The starting design is an antibody Fv set against a DNA-binding helix-turn-helix protein from Eubacterium. Every structure and effect described here is a prediction from a structural model, plausible but unverified by experiment.

Target sequence: MNKEPETFNSLEQIKKICKEQGISVYKLSKESGIPYSSLNNMFNRNTDPSLSTLTKICYGLNISLSDFFSPAPSNVLLLNDEDREFMQLYNLLPKTKKQRLRAYLDGLVDDERSR

Starting design: VH: QVQLQQSGADLVRPGASVKLSCTASGFDLTRHFIHWVKQRPEQGLEWIGRIKPRRGVTKYAPKFQDKATLTADTSSNTAYLQLSSLTSEDTAVYYCGRDDHIQSWGQGTTLTVSS VL: DIVMTQSQKLMSTSVGDRVSITCKASQIIGEEVAWYQQKPGQSPKPLIYLASQRNTGVPDRFTGSGSGTDFTLTINNVQSDDLADYFCLQDYDETLTFGAGTKLELK

Co-folded model of the target and the binder:
Amino acid sequence: MNKEPETFNSLEQIKKICKEQGISVYKLSKESGIPYSSLNNMFNRNTDPSLSTLTKICYGLNISLSDFFSPAPSNVLLLNDEDREFMQLYNLLPKTKKQRLRAYLDGLVDDERSR
Amino acid sequence: QVQLQQSGADLVRPGASVKLSCTASGFDLTRHFIHWVKQRPEQGLEWIGRIKPRRGVTKYAPKFQDKATLTADTSSNTAYLQLSSLTSEDTAVYYCGRDDHIQSWGQGTTLTVSS
Amino acid sequence: DIVMTQSQKLMSTSVGDRVSITCKASQIIGEEVAWYQQKPGQSPKPLIYLASQRNTGVPDRFTGSGSGTDFTLTINNVQSDDLADYFCLQDYDETLTFGAGTKLELK
């Protein structure tokens, strides 16, 4: 009949990011402008922050609100110069030639594996 | 795995400028910030400054404010330290480090300034 | 600037001993201290952050304590692999400062 709504655990995500950045509650208070006691109470009482409070927290962590909700891909953003040149050429291709290139690459990869 | 890969050793003449690099892998530079640290045997470890790459916001130690320039290229996941008007006092190992309480360190770049 | 003083520049010890390395801040800094190990030719290795929190992979025999101005890194059951330089870092204000370091060596 009725489903309970899915809950998002904002506090656990905040704690995770704080640990990744090595930032203390004291430092987060300074960077976000949120009083230390308010942050400490939020953590101790497991209180979900308002959107306004969350926006200040993200500012203090130097991340966007979208970063806060997104998984953080580790090293997807890194291309060396050779791979960057390849991607530039690939992006100039029309869709049909991109598909043909992918089929060609699949064949080369299969040849390397079949030994 | 979180890694900071620094550029190789460099030998430069007094009066020149040099740009040292620190490339992040295993994490997105835009969600973190980078410190730079100078190490000489007789003077120990000296903090140069830090950069928050998302907005390019920097903070410098007063001693380095006219010597160092911190930049970042988020598309290549790389932070840079530029040192100007080089003297023998700039001969050192330079480290990059990630986030509060510098939880990850690069391998260091040896800079030699020799006339 | 906040000055971090490590009064002992060199400490001699034996395998199995307990060693305490101290660091004193020139003002109250709460628990905003980190400790590092550095061996010749290597980058610093993080040991402790927030005065007492062990970094991932750091053995239990390394402990940090203190708050305010006086901080201690304690190494229990010293191993030969623990022979290195040890230094503290304050990260309280927007500027970071390091202690001058304490070299730990065998007798």

Residues are numbered sequentially along each chain, rather than by an antibody scheme. HC and LC mark the binder's heavy and light chains; other residues belong to the target. HC CDR-H3 lies along E20 to I23, HC R31 pairs with D67, and CDR-H2 reaches E31 and N62. The light chain meets S24, Y26 and K27. This design is the first lead, and each variant is built on the current lead.

LC D91S removes a salt bridge to K27 from a residue that also hydrogen-bonds to it through the backbone. On this prediction, binding would be about the same, and the lead stands. Serine keeps the backbone bond, and HC R50 gains a salt bridge to E31, so the lost charge pair appears dispensable or compensated.

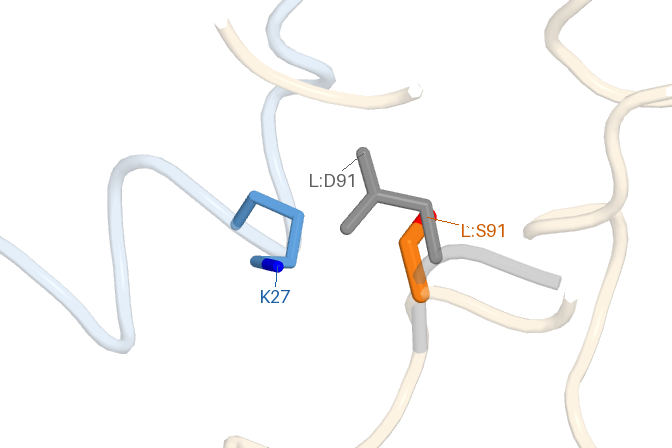
LC D91S beside K27, with the old side chain in gray, the new one in orange and target residues in blue. These views use one predicted model apiece and draw its polar contacts as dashes; the text follows the consensus of the predictions, so the two can differ.

HC D99R replaces an aspartate that rests against Q21. The variant is predicted to bind more weakly than the current lead. No reliable pose emerges; a long, positive side chain may be hard to accommodate here.

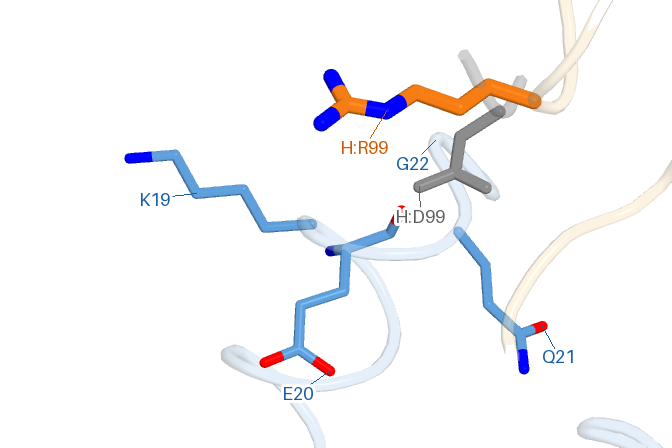
HC D99R near E20, Q21 and G22.

The next variant combines LC G30L, D91V and Y92H. The glycine has no stable contact, the aspartate pairs with K27, and the tyrosine packs and hydrogen-bonds against Y26. With the current lead as the baseline, predicted affinity holds level, and nothing is adopted. Valine keeps the backbone bond, histidine reproduces both tyrosine contacts, and leucine reaches Y26 without evident net benefit.

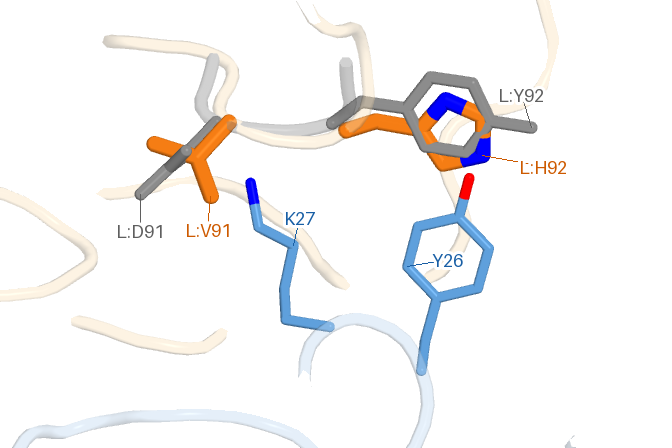
LC Y92H and D91V with Y26 and K27.

HC D28N, at a residue grazing P73, accompanies LC E32A and Y92G, which alter two Y26 contacts and a hydrogen bond to S24. On this prediction, the set would weaken binding. The pose is uncertain, perhaps because alanine and glycine leave Y26 little to rest on.

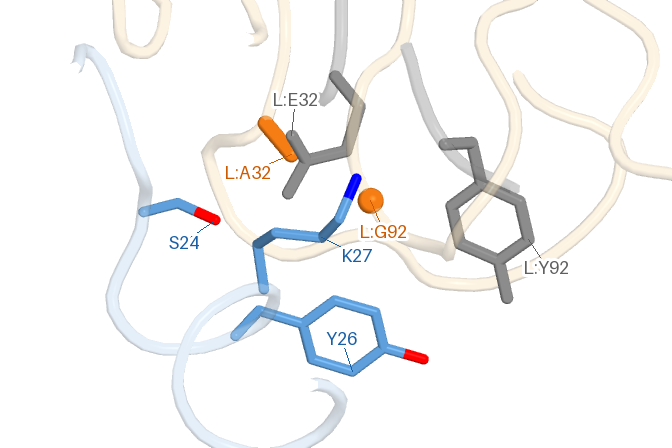
LC Y92G and E32A with S24, Y26 and K27.

HC R55F and D99N, at residues that hydrogen-bond to N62 and touch Q21 respectively, are joined by LC D91V and Y92H beside K27 and Y26. This variant is predicted to bind more strongly and becomes the current lead. HC F55 packs against Y59, N62 and I63, HC N99 stays on Q21, and HC F33 gains I23 and L61. The light-chain pair was part of a neutral variant earlier, so the new aromatic packing is a plausible source of the gain, although no variant isolates it.

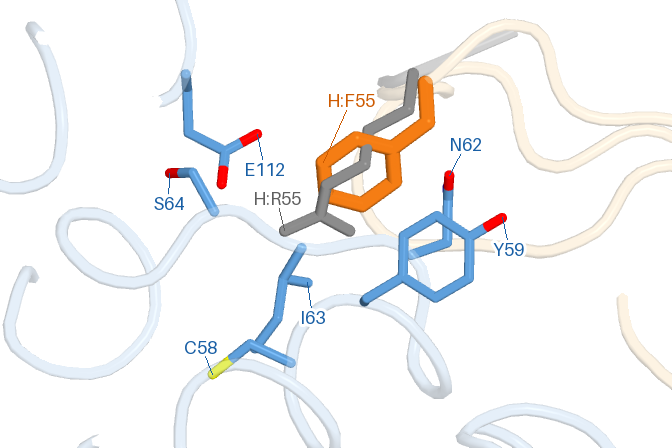
HC R55F near Y59, N62 and I63, with the old binder laid onto the new pose.

LC E32D shortens a side chain that both hydrogen-bonds to and lies against S24. Relative to the current lead, it lowers predicted affinity. The bond survives but the packing does not, suggesting that glutamate's extra reach matters.

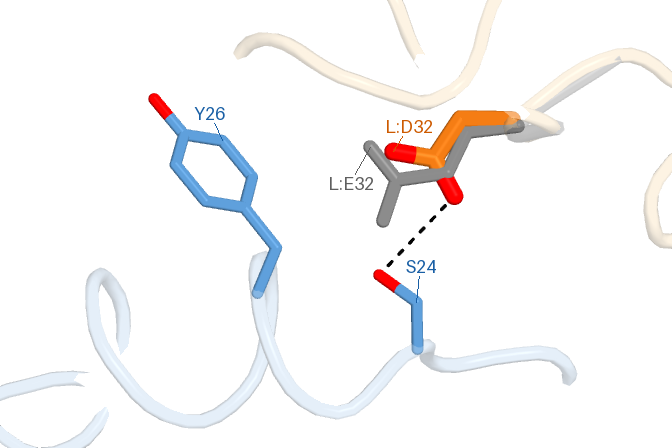
LC E32D with S24 and Y26.

HC T30N and H32Q alter residues whose backbones bond to N62. With them come HC R50H, at a salt bridge to E31, and LC E94G, at a marginal contact with K27 and K30. Binding is predicted to be far weaker. No dependable pose results; losing the E31 charge pair is one possible cause among several.

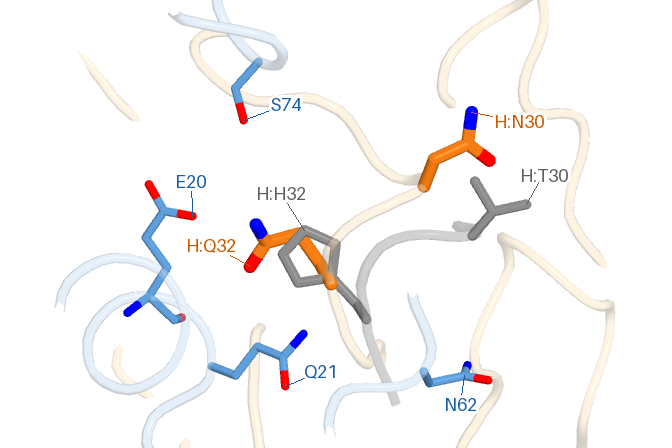
HC H32Q and T30N near E20, Q21 and N62.

HC R31K, HC F33D and LC V91L follow. The arginine engages Q21, I63, D67 and A72, the phenylalanine covers Q21, I23, E31 and L61, and the valine's backbone bonds to K27. The variant is expected to bind much more weakly than the current lead. Its placement is unresolved, but aspartate seems ill suited to a partly hydrophobic patch bordered by acidic E31.

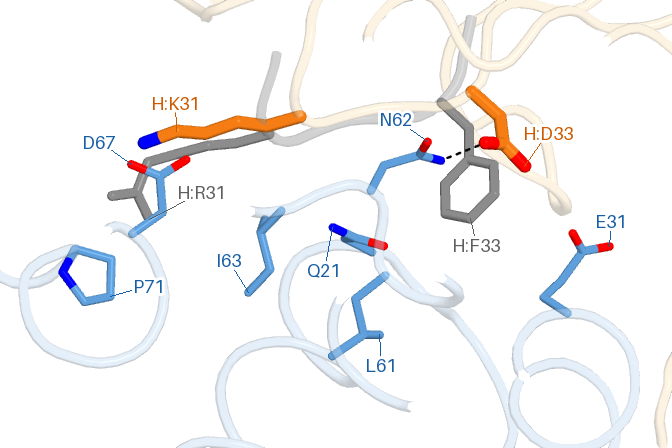
HC R31K and F33D with Q21, E31, L61 and D67.

HC R54E reverses the charge of a residue that contacts N62 and I63 and forms a salt bridge with D67. Against the current lead, predicted affinity falls sharply. The model settles on no firm pose, and repulsion from D67 is a likely reason.

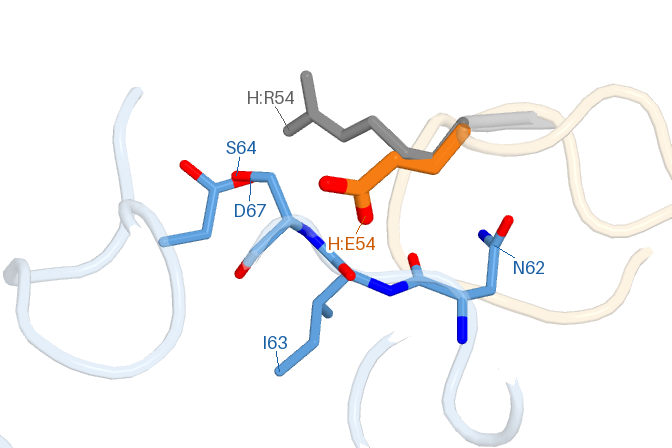
HC R54E near N62, I63 and D67, laid onto the earlier design's pose.

HC K52V, F55T and V57E are combined with LC H92Y, at the Y26 contact. The lysine pairs with E31 and bonds to the backbones of E31 and Y59, while HC F55 and V57 both lean on Y59. On this prediction, binding would be much weaker. No convincing pose remains, probably because the set strips both polar anchoring and nonpolar cover from around Y59.

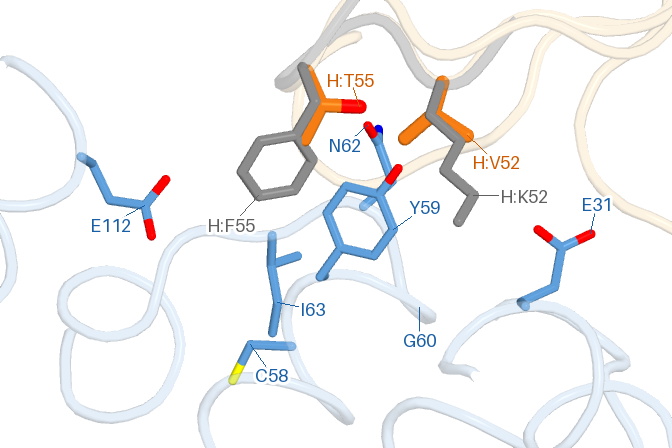
HC K52V and F55T near E31, Y59 and N62, laid onto the earlier design's pose.

HC D28L, T30S and H101Q change residues that, respectively, brush S74, bond to N62 through the backbone, and rest on G22. The variant is predicted to bind more strongly and becomes the current lead. Serine preserves the N62 bond, leucine finds no stable partner, and glutamine adds a hydrogen bond to the G22 backbone. That bond may explain the gain, though its share cannot be separated.

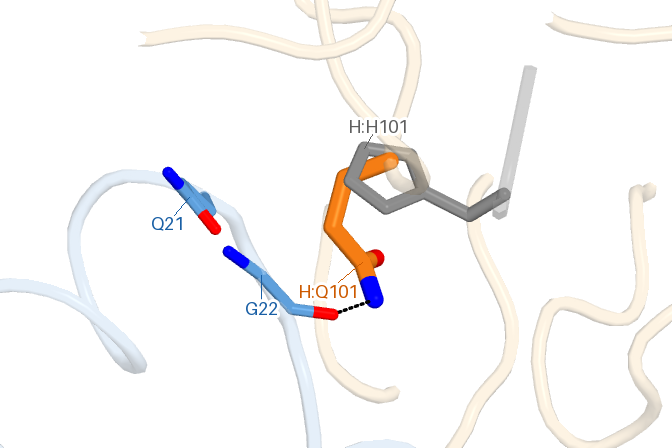
HC H101Q with Q21 and G22.

HC S30N, K52R and F55L, all at N62 contacts, come with LC V91I beside K27; the lysine and phenylalanine also engage Y59. Compared with the current lead, predicted affinity drops steeply. The pose is unreliable, so the cause is unclear, but even fairly conservative substitutions may upset a close fit.

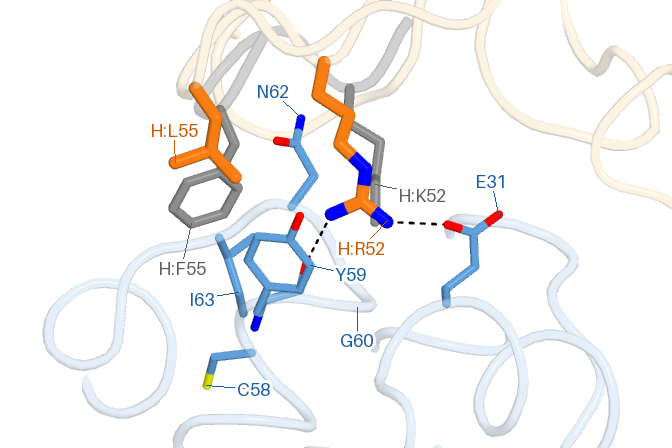
HC K52R and F55L with E31, Y59 and N62.

HC R54T replaces the arginine that lies across N62, I63 and S64 and pairs with D67. On this prediction, it would make binding much stronger, and it is carried forward. Threonine gives up the salt bridge but adds hydrogen bonds with the N62 backbone and side chain, while HC L28 settles against P73. Taken with the glutamate result, this suggests that the position needs no positive charge, disfavors a negative one, and suits a short, neutral hydrogen-bonding group.

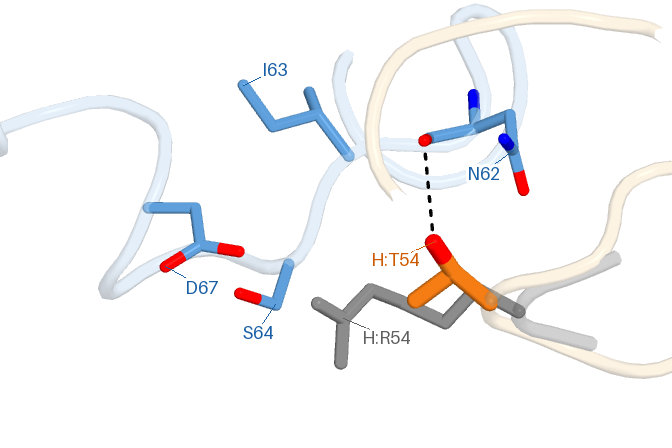
HC R54T with N62, I63, S64 and D67.

HC F27L, L29F and R31Y are paired with LC L96R. HC F27 and LC L96 only skim V76 and K27; the HC L29 backbone bonds to N62, and HC R31 spans Q21, I63, D67 and A72. The variant is predicted to bind far more weakly than the current lead. Tyrosine loses D67 and A72, the bond from HC position 29 disappears, and LC R96 brings positive charge near K27. These changes apparently outweigh new CDR-H3 contacts.

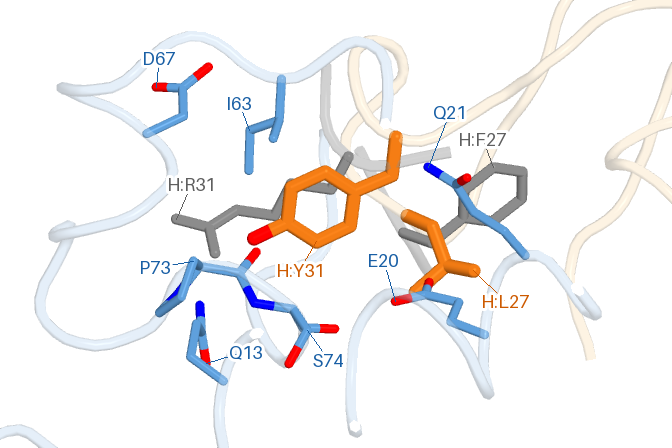
HC R31Y and F27L near Q21, I63 and D67.

HC G26N, HC P53E and LC L96F alter glancing contacts with V76, N62 and K27, while HC F33I replaces the ring lying against Q21, E31, L61 and N62. With the current lead as the baseline, the set lowers predicted affinity. The three marginal contacts stay marginal, isoleucine only grazes Q21 and N62, and HC K52 loses its bonds to the target backbone. The smaller side chain probably underfills the site.

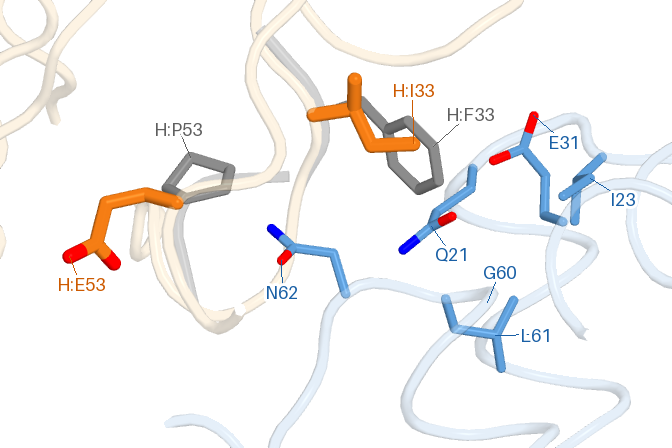
HC F33I and P53E with Q21, E31, L61 and N62.

HC L29E and H32Y change two residues whose backbones bond to N62, the histidine also touching E20, and HC V57S changes a Y59 contact. Binding is predicted to weaken greatly. No trustworthy pose is found; the substitutions may distort CDR-H1 and reduce nonpolar contact with Y59.

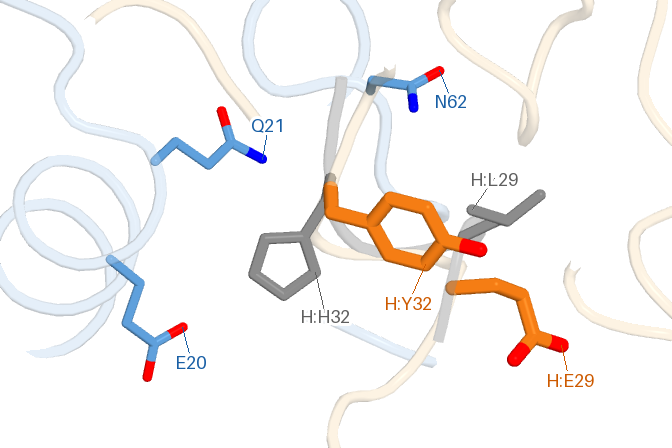
HC H32Y and L29E with E20, Q21 and N62.

HC N99S, HC Q101F and LC D93L act on the packing against Q21, the bond to G22 and a backbone bond to K27. This variant is expected to bind much more weakly than the current lead. Serine scarcely reaches Q21, phenylalanine touches G22 but cannot hydrogen-bond to it, and the K27 bond is lost. Together these losses likely loosen this side of the interface.

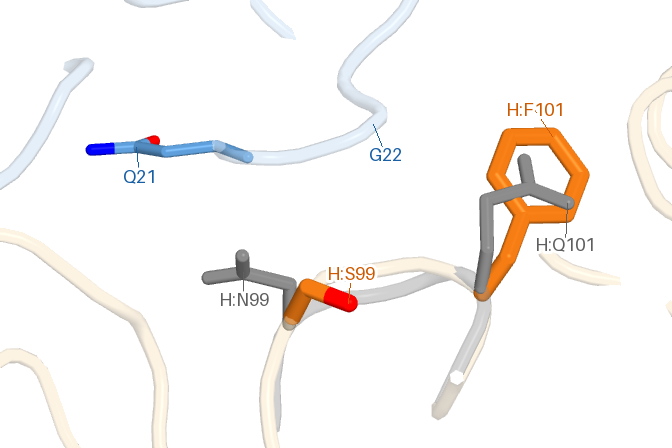
HC Q101F and N99S with Q21 and G22, with the old binder laid onto the new pose.

HC F33Q and F55M replace the rings against L61 and Y59, alongside HC P53L, at a slight N62 contact, and LC D93Q, at a backbone bond to K27. Relative to the current lead, predicted affinity is far lower. The pose is undetermined, but flexible side chains may be poor substitutes for two broad aromatic faces.

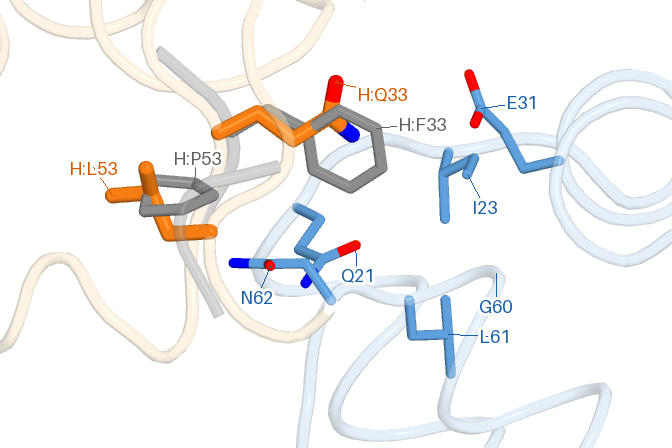
HC F33Q and P53L near Q21, L61 and N62, laid onto the earlier design's pose.

The best design is therefore the lead produced by HC R54T. It carries HC D28L, T30S, R54T, R55F, D99N and H101Q with LC D91V and Y92H. Its interface is modelled with confidence, and it is predicted to bind far more strongly than the starting design.

Final design: VH: QVQLQQSGADLVRPGASVKLSCTASGFLLSRHFIHWVKQRPEQGLEWIGRIKPTFGVTKYAPKFQDKATLTADTSSNTAYLQLSSLTSEDTAVYYCGRNDQIQSWGQGTTLTVSS VL: DIVMTQSQKLMSTSVGDRVSITCKASQIIGEEVAWYQQKPGQSPKPLIYLASQRNTGVPDRFTGSGSGTDFTLTINNVQSDDLADYFCLQVHDETLTFGAGTKLELK

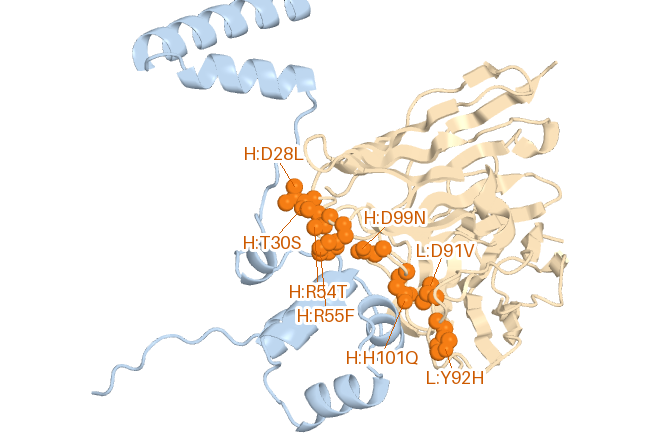
The final complex, with the target in pale blue, the binder in pale orange and side chains that differ from the start as orange spheres.

For this target, the predictions favor a binder that surrounds N62 with hydrogen bonds, from the CDR-H1 backbone and a small, neutral HC T54, and covers the neighboring Y59, L61 and I63 with aromatic HC F33 and F55, supported by HC V57. They favor keeping basic HC R50 and K52 at E31, HC R31 at D67 and acidic HC D100 at K27, with polar HC N99 and Q101 along Q21 and G22. On the light chain, LC E32 suits S24 and a ring at LC 92 suits Y26, while LC 91 needs no charge.

The clearest things to avoid, each tested alone, are an acid at HC 54, arginine at HC 99 and a shortened LC 32. Replacing either heavy-chain phenylalanine or disturbing the basic anchors also accompanies weaker predicted binding, although that evidence comes only from combined substitutions.